# A helical minibinder against MraZ

The binder covered a surface of MraZ, a transcriptional regulator from Candidatus Paceibacterota, where a β-sheet met neighbouring helices and charged side chains bordered hydrophobic ones. All structures and binding outcomes here were computed rather than measured.

Target sequence: MFIGKYYYTLESKGRVSLPKVFRTHQKNWVITRGLDGAIFLFPETIYQLEVEKLSQLSSHKRIVRDAVRLLSNDAVNLTPDKLGRISIPDYLIATAGLSKNLVIVGSLSKVEIWDRDKYHTYMETLVVAAETTVEQLPGQV

Starting binder, 64 residues: QRRPWTPYEERVLRLAFELFDISIYYDRFAPGPEDKRRIREEEEELIEEFEEEVEEEEEEEEEQ

The binder's first helix lay across this surface, while its second ran beside target residues Leu57 to Val64. Each trial edited the working design, the best one up to that point.

## The first helix and its flanks

Trial 1 combined W5Y, E43Q and F50H. Binder Trp5 had rested on target Arg33 and Thr95, Glu43 on target Leu57, and Phe50 on target Ile63. Honestly, the mutant looked like an improvement in the prediction, and it became the working design. Tyr5 kept Arg33, reached target Leu70 and hydrogen-bonded to target Asp74, while Gln43 and His50 only grazed their partners. The new bond may have helped, though no edit was tested alone.

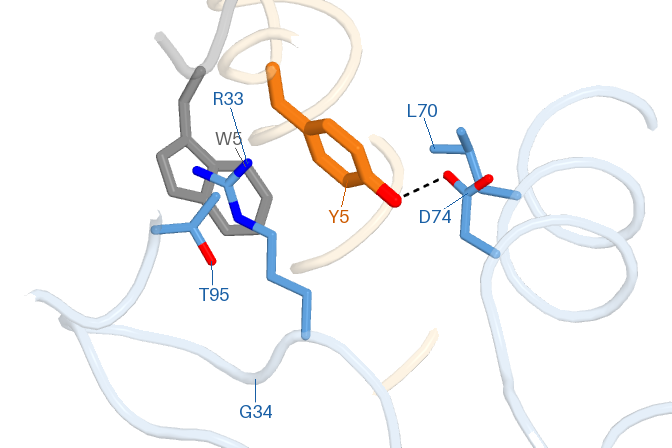
W5Y near target Arg33, Leu70, Asp74 and Thr95, with the old side chain gray, the new one orange and target residues blue. These views use one predicted model apiece and draw its polar contacts as dashes; the text follows the consensus of the predictions, so the two can differ.

Trial 2 made Y8F, E9V, L13K and E58D. On the target, the old residues had respectively hydrogen-bonded to Arg62 and Asp66, touched Leu70, lain against Arg33 and Leu35, and paired with Arg62. With these edits, the predicted verdict was impairment. Lys13 formed a salt bridge to target Asp74, but binder Tyr5 lost its bond there, and Phe8 had no hydroxyl to offer. Those missing hydrogen bonds perhaps outweighed the gain.

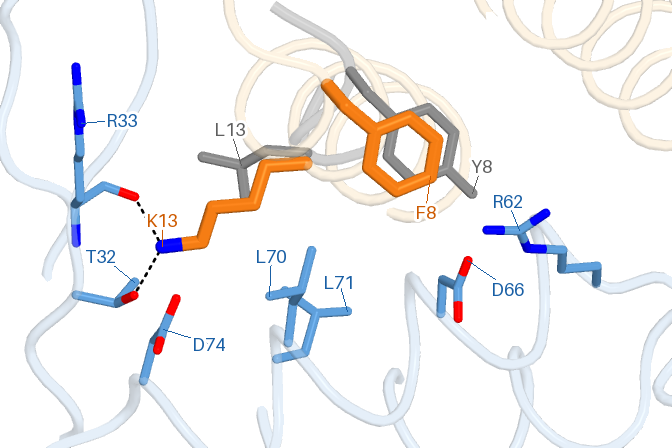
L13K and Y8F near target Thr32, Arg33, Arg62, Asp66 and Asp74.

Trial 3 introduced E9L, A16P and F17H. Binder Glu9 had touched target Leu70, Ala16 target Leu71, and Phe17 the target's Leu35, Phe40, Phe42 and Leu71. This form was predicted to perform far worse than the working design, and the model could not place it reliably. Proline probably disrupted the helix, and histidine may have been too polar for that patch.

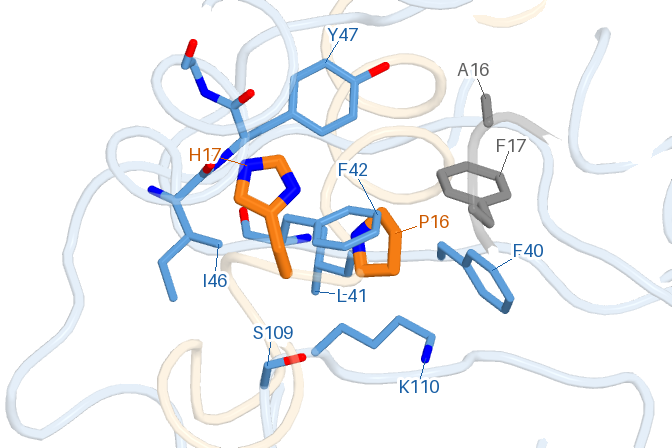
F17H and A16P, laid onto the earlier pose, near target Phe40, Phe42 and Tyr47.

Trial 4 made R2K, F17K, E48D and E58R. Binder Arg2 had touched target Tyr91, Phe17 had filled the hydrophobic patch, and the glutamates had paired with target Lys61 and Arg62. The modelled interaction suffered. Lys17 hydrogen-bonded to the backbone of target Arg33 but gave up Phe42 and Leu71, and Arg58 found no partner. A thin, charged chain was probably a poor substitute for the ring.

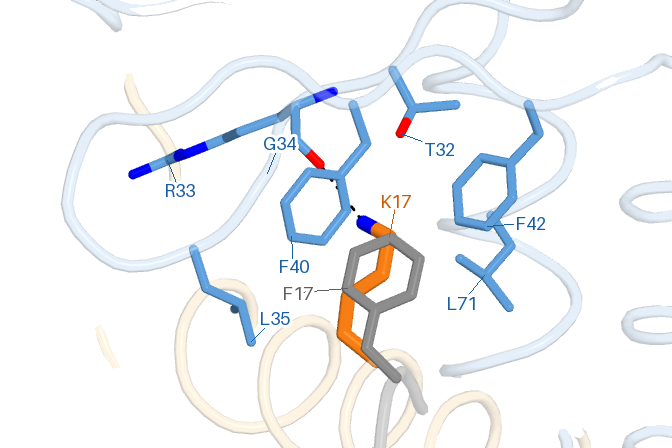
F17K near target Arg33, Leu35, Phe40, Phe42 and Leu71.

Trial 5 combined Y8L, F20A and S23A. Binder Tyr8 had hydrogen-bonded to target Arg62 and Asp66, and Ser23 to target Glu50 and Lys53. Phe20 had nestled among the target's Phe42, Tyr47, Glu50, Val51 and Leu71. The set was predicted to be highly detrimental to binding, and no dependable pose emerged. Removing a large hydrophobic side chain and both hydroxyls likely left too little to hold the helix.

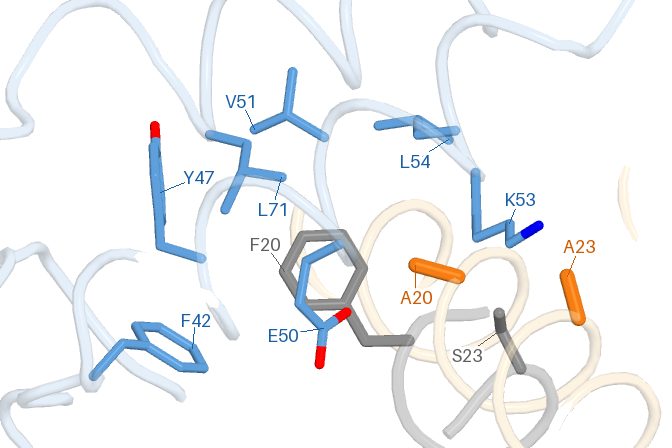
F20A and S23A near target Phe42, Tyr47, Glu50 and Lys53.

## The charged borders and the hydrophobic centre

Trial 6 made E10Y, L15I and E44R. Binder Glu10 had paired with target Arg33, Leu15 had touched target Ile63, and Glu44 had hydrogen-bonded to target Ser58. This mutant looked like a step backward in the model. Ile15 kept its contact, but Tyr10 and Arg44 barely reached the target. Both replaced acids near positive target residues, which may have made the charges less complementary.

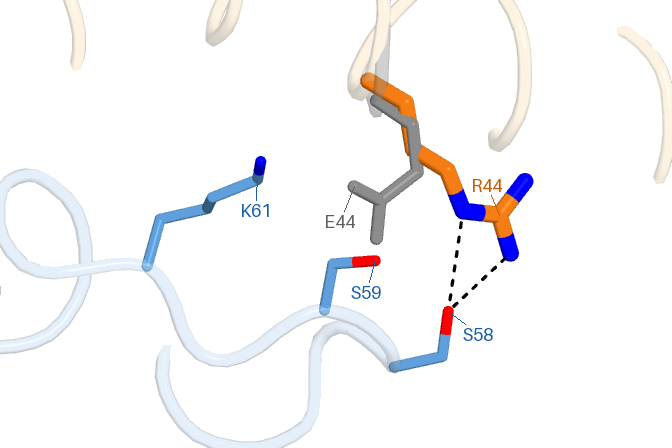
E44R near target Ser58, Ser59 and Lys61.

Trial 7 introduced P4M, Y8W, E10R and I47K. Binder Pro4 had brushed target Arg33 and Glu10 had paired with it, while Tyr8 had bonded to target Arg62 and Asp66, and Ile47 had rested on target Val64. The computed verdict was severe impairment, with no trustworthy pose. Plausibly, Arg10 repelled Arg33, Lys47 put charge on a nonpolar spot, and Trp8 could not reproduce the hydroxyl's bonds.

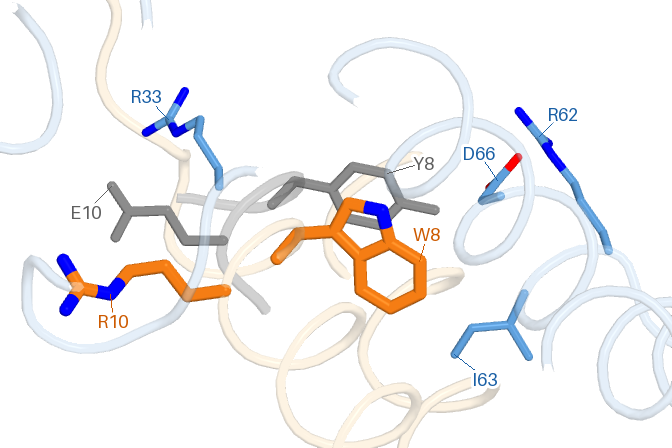
Y8W and E10R near target Arg33, Arg62, Ile63 and Asp66.

Trial 8 applied F17E and F20Y to the binder rings that shared target Phe42 and Leu71. Against the target, this form was expected to perform worse than the working design. Glu17 paired with target Lys110 but sat near the like-charged Glu112, and Tyr20 bonded to the backbone of target Ser109. Both left Leu71, suggesting that polar contacts did not repay the lost hydrophobic packing.

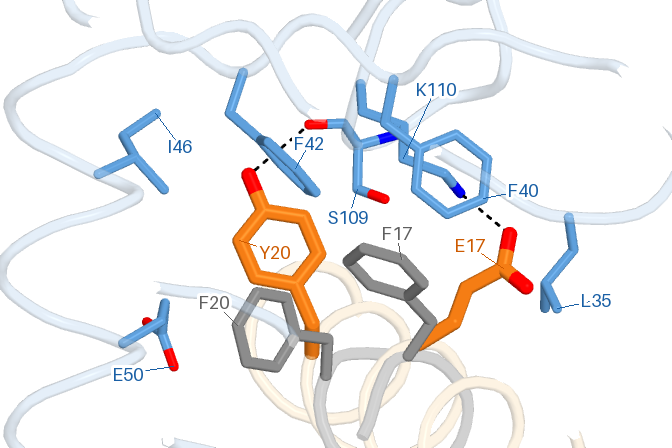
F20Y and F17E near target Phe40, Phe42, Ser109 and Lys110.

Trial 9 made V12L and E51A. Binder Val12 had sat against target Ile63, Asp66, Ala67 and Leu70, and Glu51 had paired with target Lys61 and touched Ile63. The predicted interaction was essentially unaffected, so the working design stood. Leu12 kept the same neighbours, which apparently had room for it. Ala51 lost the salt bridge, hinting that it mattered little.

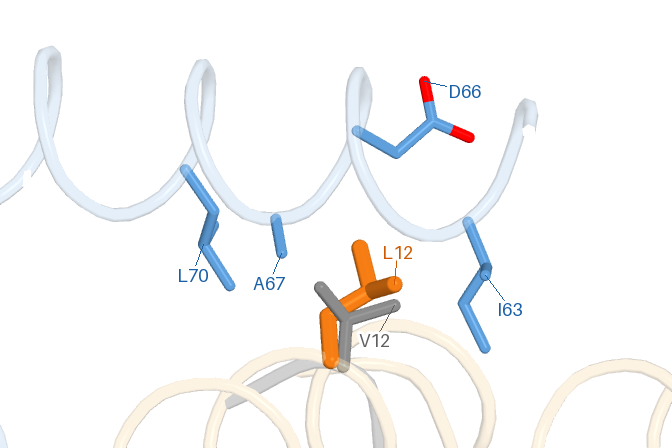
V12L near target Ile63, Asp66, Ala67 and Leu70.

Trial 10 combined Y5L and E58K. Binder Tyr5 had touched target Arg33 and Leu70 and bonded to Asp74, and Glu58 had paired with target Arg62. The edits were predicted to be neutral for binding and were not kept. Leu5 retained only Arg33, Lys58 had no stable partner, and binder Glu10 and Glu48 lost their salt bridges. These peripheral links, including Tyr5's hydrogen bond, therefore seemed dispensable here.

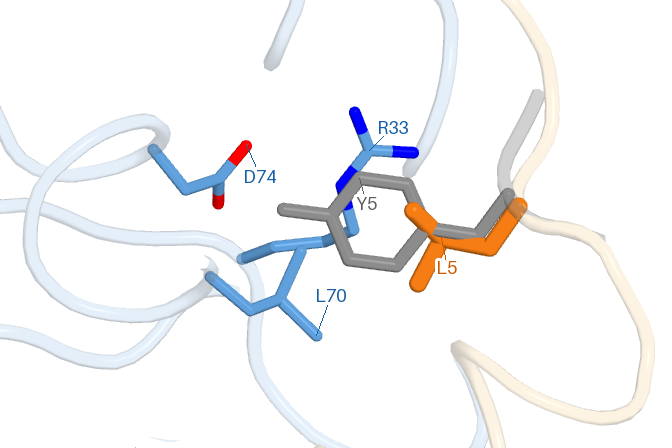
Y5L near target Arg33, Leu70 and Asp74.

Trial 11 introduced L13P, F20T, S23R and I24R. Binder Leu13 had lain on target Arg33 and Leu35, Phe20 against target Phe42 and Tyr47, and Ser23 and Ile24 beside target Glu50. Honestly, the modelled mutant looked like a large step backward, and its placement was uncertain. A mid-helix proline, a much smaller residue at 20 and bulky new charges could each have contributed.

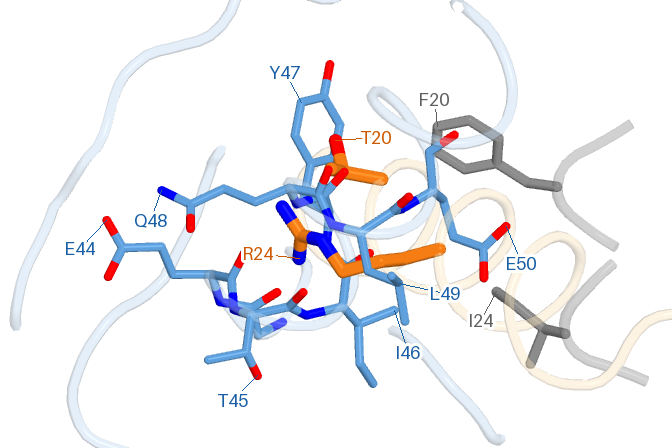
F20T and I24R, laid onto the earlier pose, near target Ile46, Tyr47 and Glu50.

## The second helix's acids and the Phe42 pocket

Trial 12 made E44L and E51Q, replacing the binder acids that had engaged target Ser58 and Lys61. The predicted verdict was no real change, and neither edit was retained. Leu44 had no lasting contact and Gln51 only skimmed target Ile63. Polar bonds at this edge probably added little, perhaps because water competed for them.

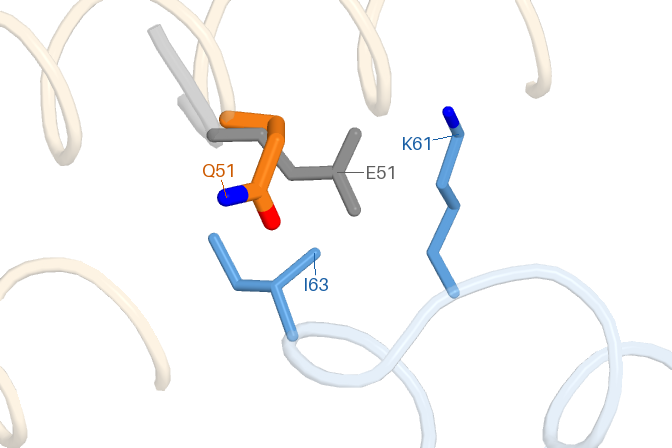
E51Q near target Lys61 and Ile63.

Trial 13 combined E9M and F20M. Binder Glu9 had touched target Leu70, and Phe20 had occupied the pocket beside target Phe42. In the model, this form performed on a par with the working design, which stayed in place. Met9 kept Leu70, and Met20 held the target's Phe42, Tyr47, Glu50 and Leu71, missing only Val51. A long, flexible hydrophobic chain could apparently stand in for the ring.

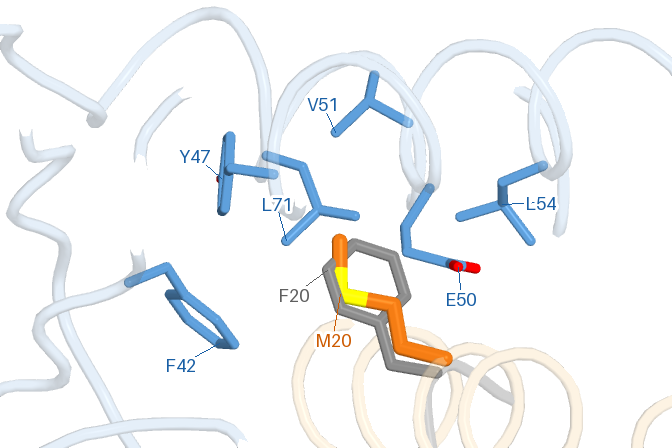
F20M near target Phe42, Tyr47, Glu50, Val51 and Leu71.

Trial 14 made E34Y and E44D. Binder Glu34, in a loop, had lacked a steady target contact, while Glu44 had bonded to target Ser58. The computed interaction benefited, and this became the working design. Neither new residue held on to the target, and binder Glu48 lost its salt bridge to target Lys61, so the contacts did not explain the gain.

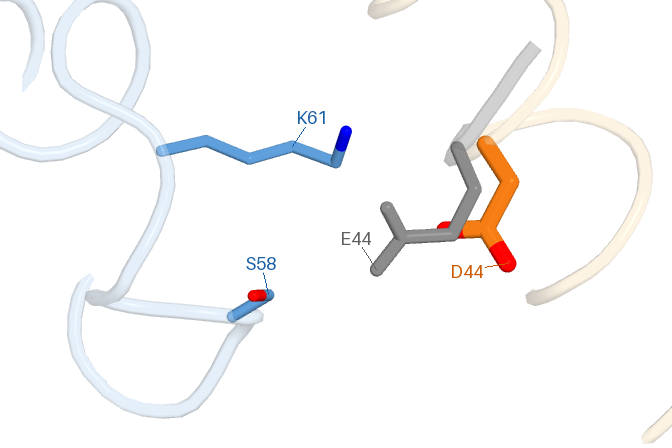
E44D near target Ser58 and Lys61.

Trial 15 introduced Y5W, E9M, F20L and E51Y. On the target, Tyr5 had bonded to Asp74, Glu9 had touched Leu70, Phe20 had reached Phe42, Tyr47 and Leu71, and Glu51 had paired with Lys61. The set was predicted to be detrimental. Trp5 kept only target Arg33, Met9 grazed Leu70, and Tyr51 leaned on Lys61. Leu20 shifted to target Val51 and Leu54, keeping Glu50, and perhaps lacked methionine's reach into the pocket.

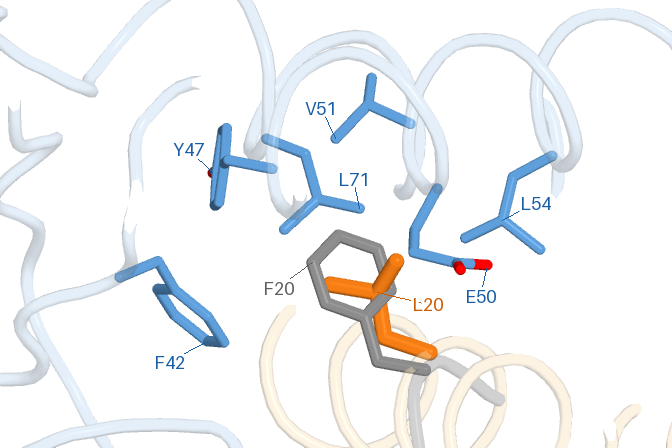
F20L near target Phe42, Tyr47, Val51, Leu54 and Leu71.

## The amino terminus and the middle of the first helix

Trial 16 made R2T, A16M and E51D. Binder Arg2 had engaged target Asn73, Asp74 and Tyr91, Ala16 had sat against target Leu71, and Glu51 had paired with target Lys61. The mutant looked like a major step backward in the prediction. Thr2 kept only Tyr91, Asp51 lost its salt bridge, and Met16 still touched Leu71 while binder Leu19 left target Leu54. Since earlier trials tolerated losing Glu51's bridge, crowding at 16 or the loss of Arg2's bonds seemed likelier causes.

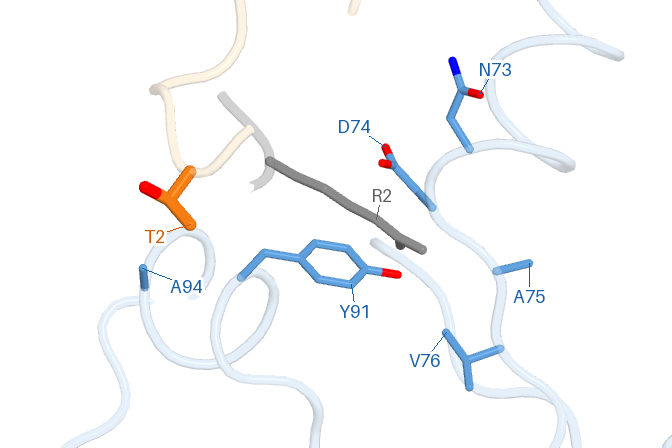
R2T near target Asn73, Asp74 and Tyr91.

Trial 17 combined Q1S, L13N, F29Y and P33L. Among the old binder residues, only Leu13 had steadily touched the target, at Arg33 and Leu35. The predicted verdict was improvement, and all these edits entered the working design. Asn13 hydrogen-bonded to the backbone of target Gly34, Tyr29 reached target Leu108, Ser1 brushed target Tyr91, and Leu33 stayed clear. A short amide may have suited the backbone there, though the credit could not be divided.

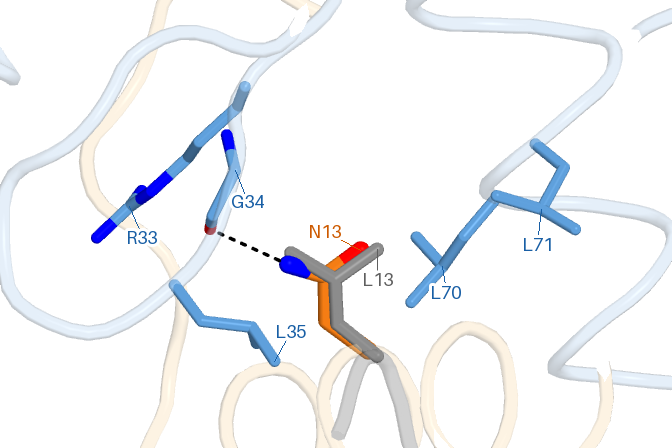
L13N near target Arg33, Gly34 and Leu35.

Trial 18 made I22L and E41A, at binder positions without steady target contacts. This form was expected to perform on a par with the working design and was not adopted. The new side chains also stayed off the target, which probably explained the tie.

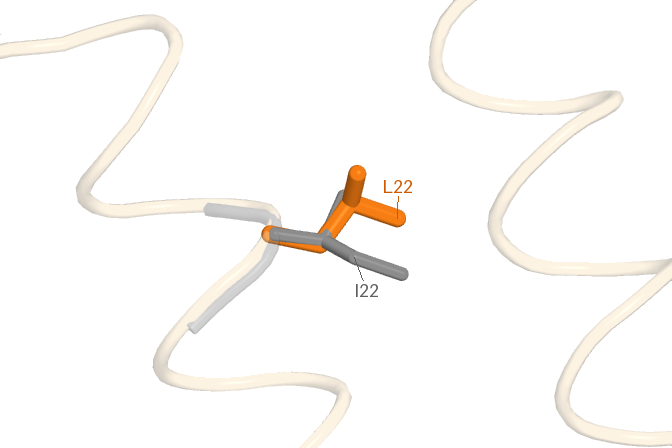
I22L, with no target residue close enough to be drawn.

## The whole interface

The best design came from trial 17 and also carried the edits of trials 1 and 14. It was predicted to bind far better than the start, with a confidently modelled interface.

Final binder: SRRPYTPYEERVNRLAFELFDISIYYDRYAPGLYDKRRIREEQDELIEEHEEEVEEEEEEEEEQ

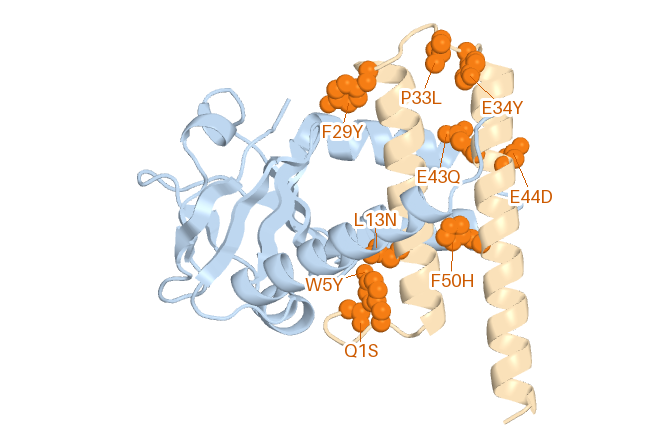
The final complex, with the target pale blue, the binder pale orange and side chains that differ from the start as orange spheres.

Although edits always came in groups, the predictions favored a hydrophobic centre on the binder's first helix: Phe17 against target Leu35, Phe40 and Phe42, and phenylalanine or methionine at 20, reaching target Tyr47 and Leu71. Beside these they favored a small Ala16 and valine or leucine at 12. Around the centre, the preferred design had Tyr8 bonding to target Asp66, Glu10 facing target Arg33, Asn13 on the target backbone, Ser23 beside target Glu50 and Lys53, and Ile47 on target Val64. It also kept Arg2 near target Tyr91, whereas Tyr5's hydrogen bond and the second helix's salt bridges appeared optional.

The predictions disfavored variants with proline within the first helix, polar or charged residues at 17, small ones at 20, a bulky one at 16, or new positive charges facing target Arg33 and Lys61.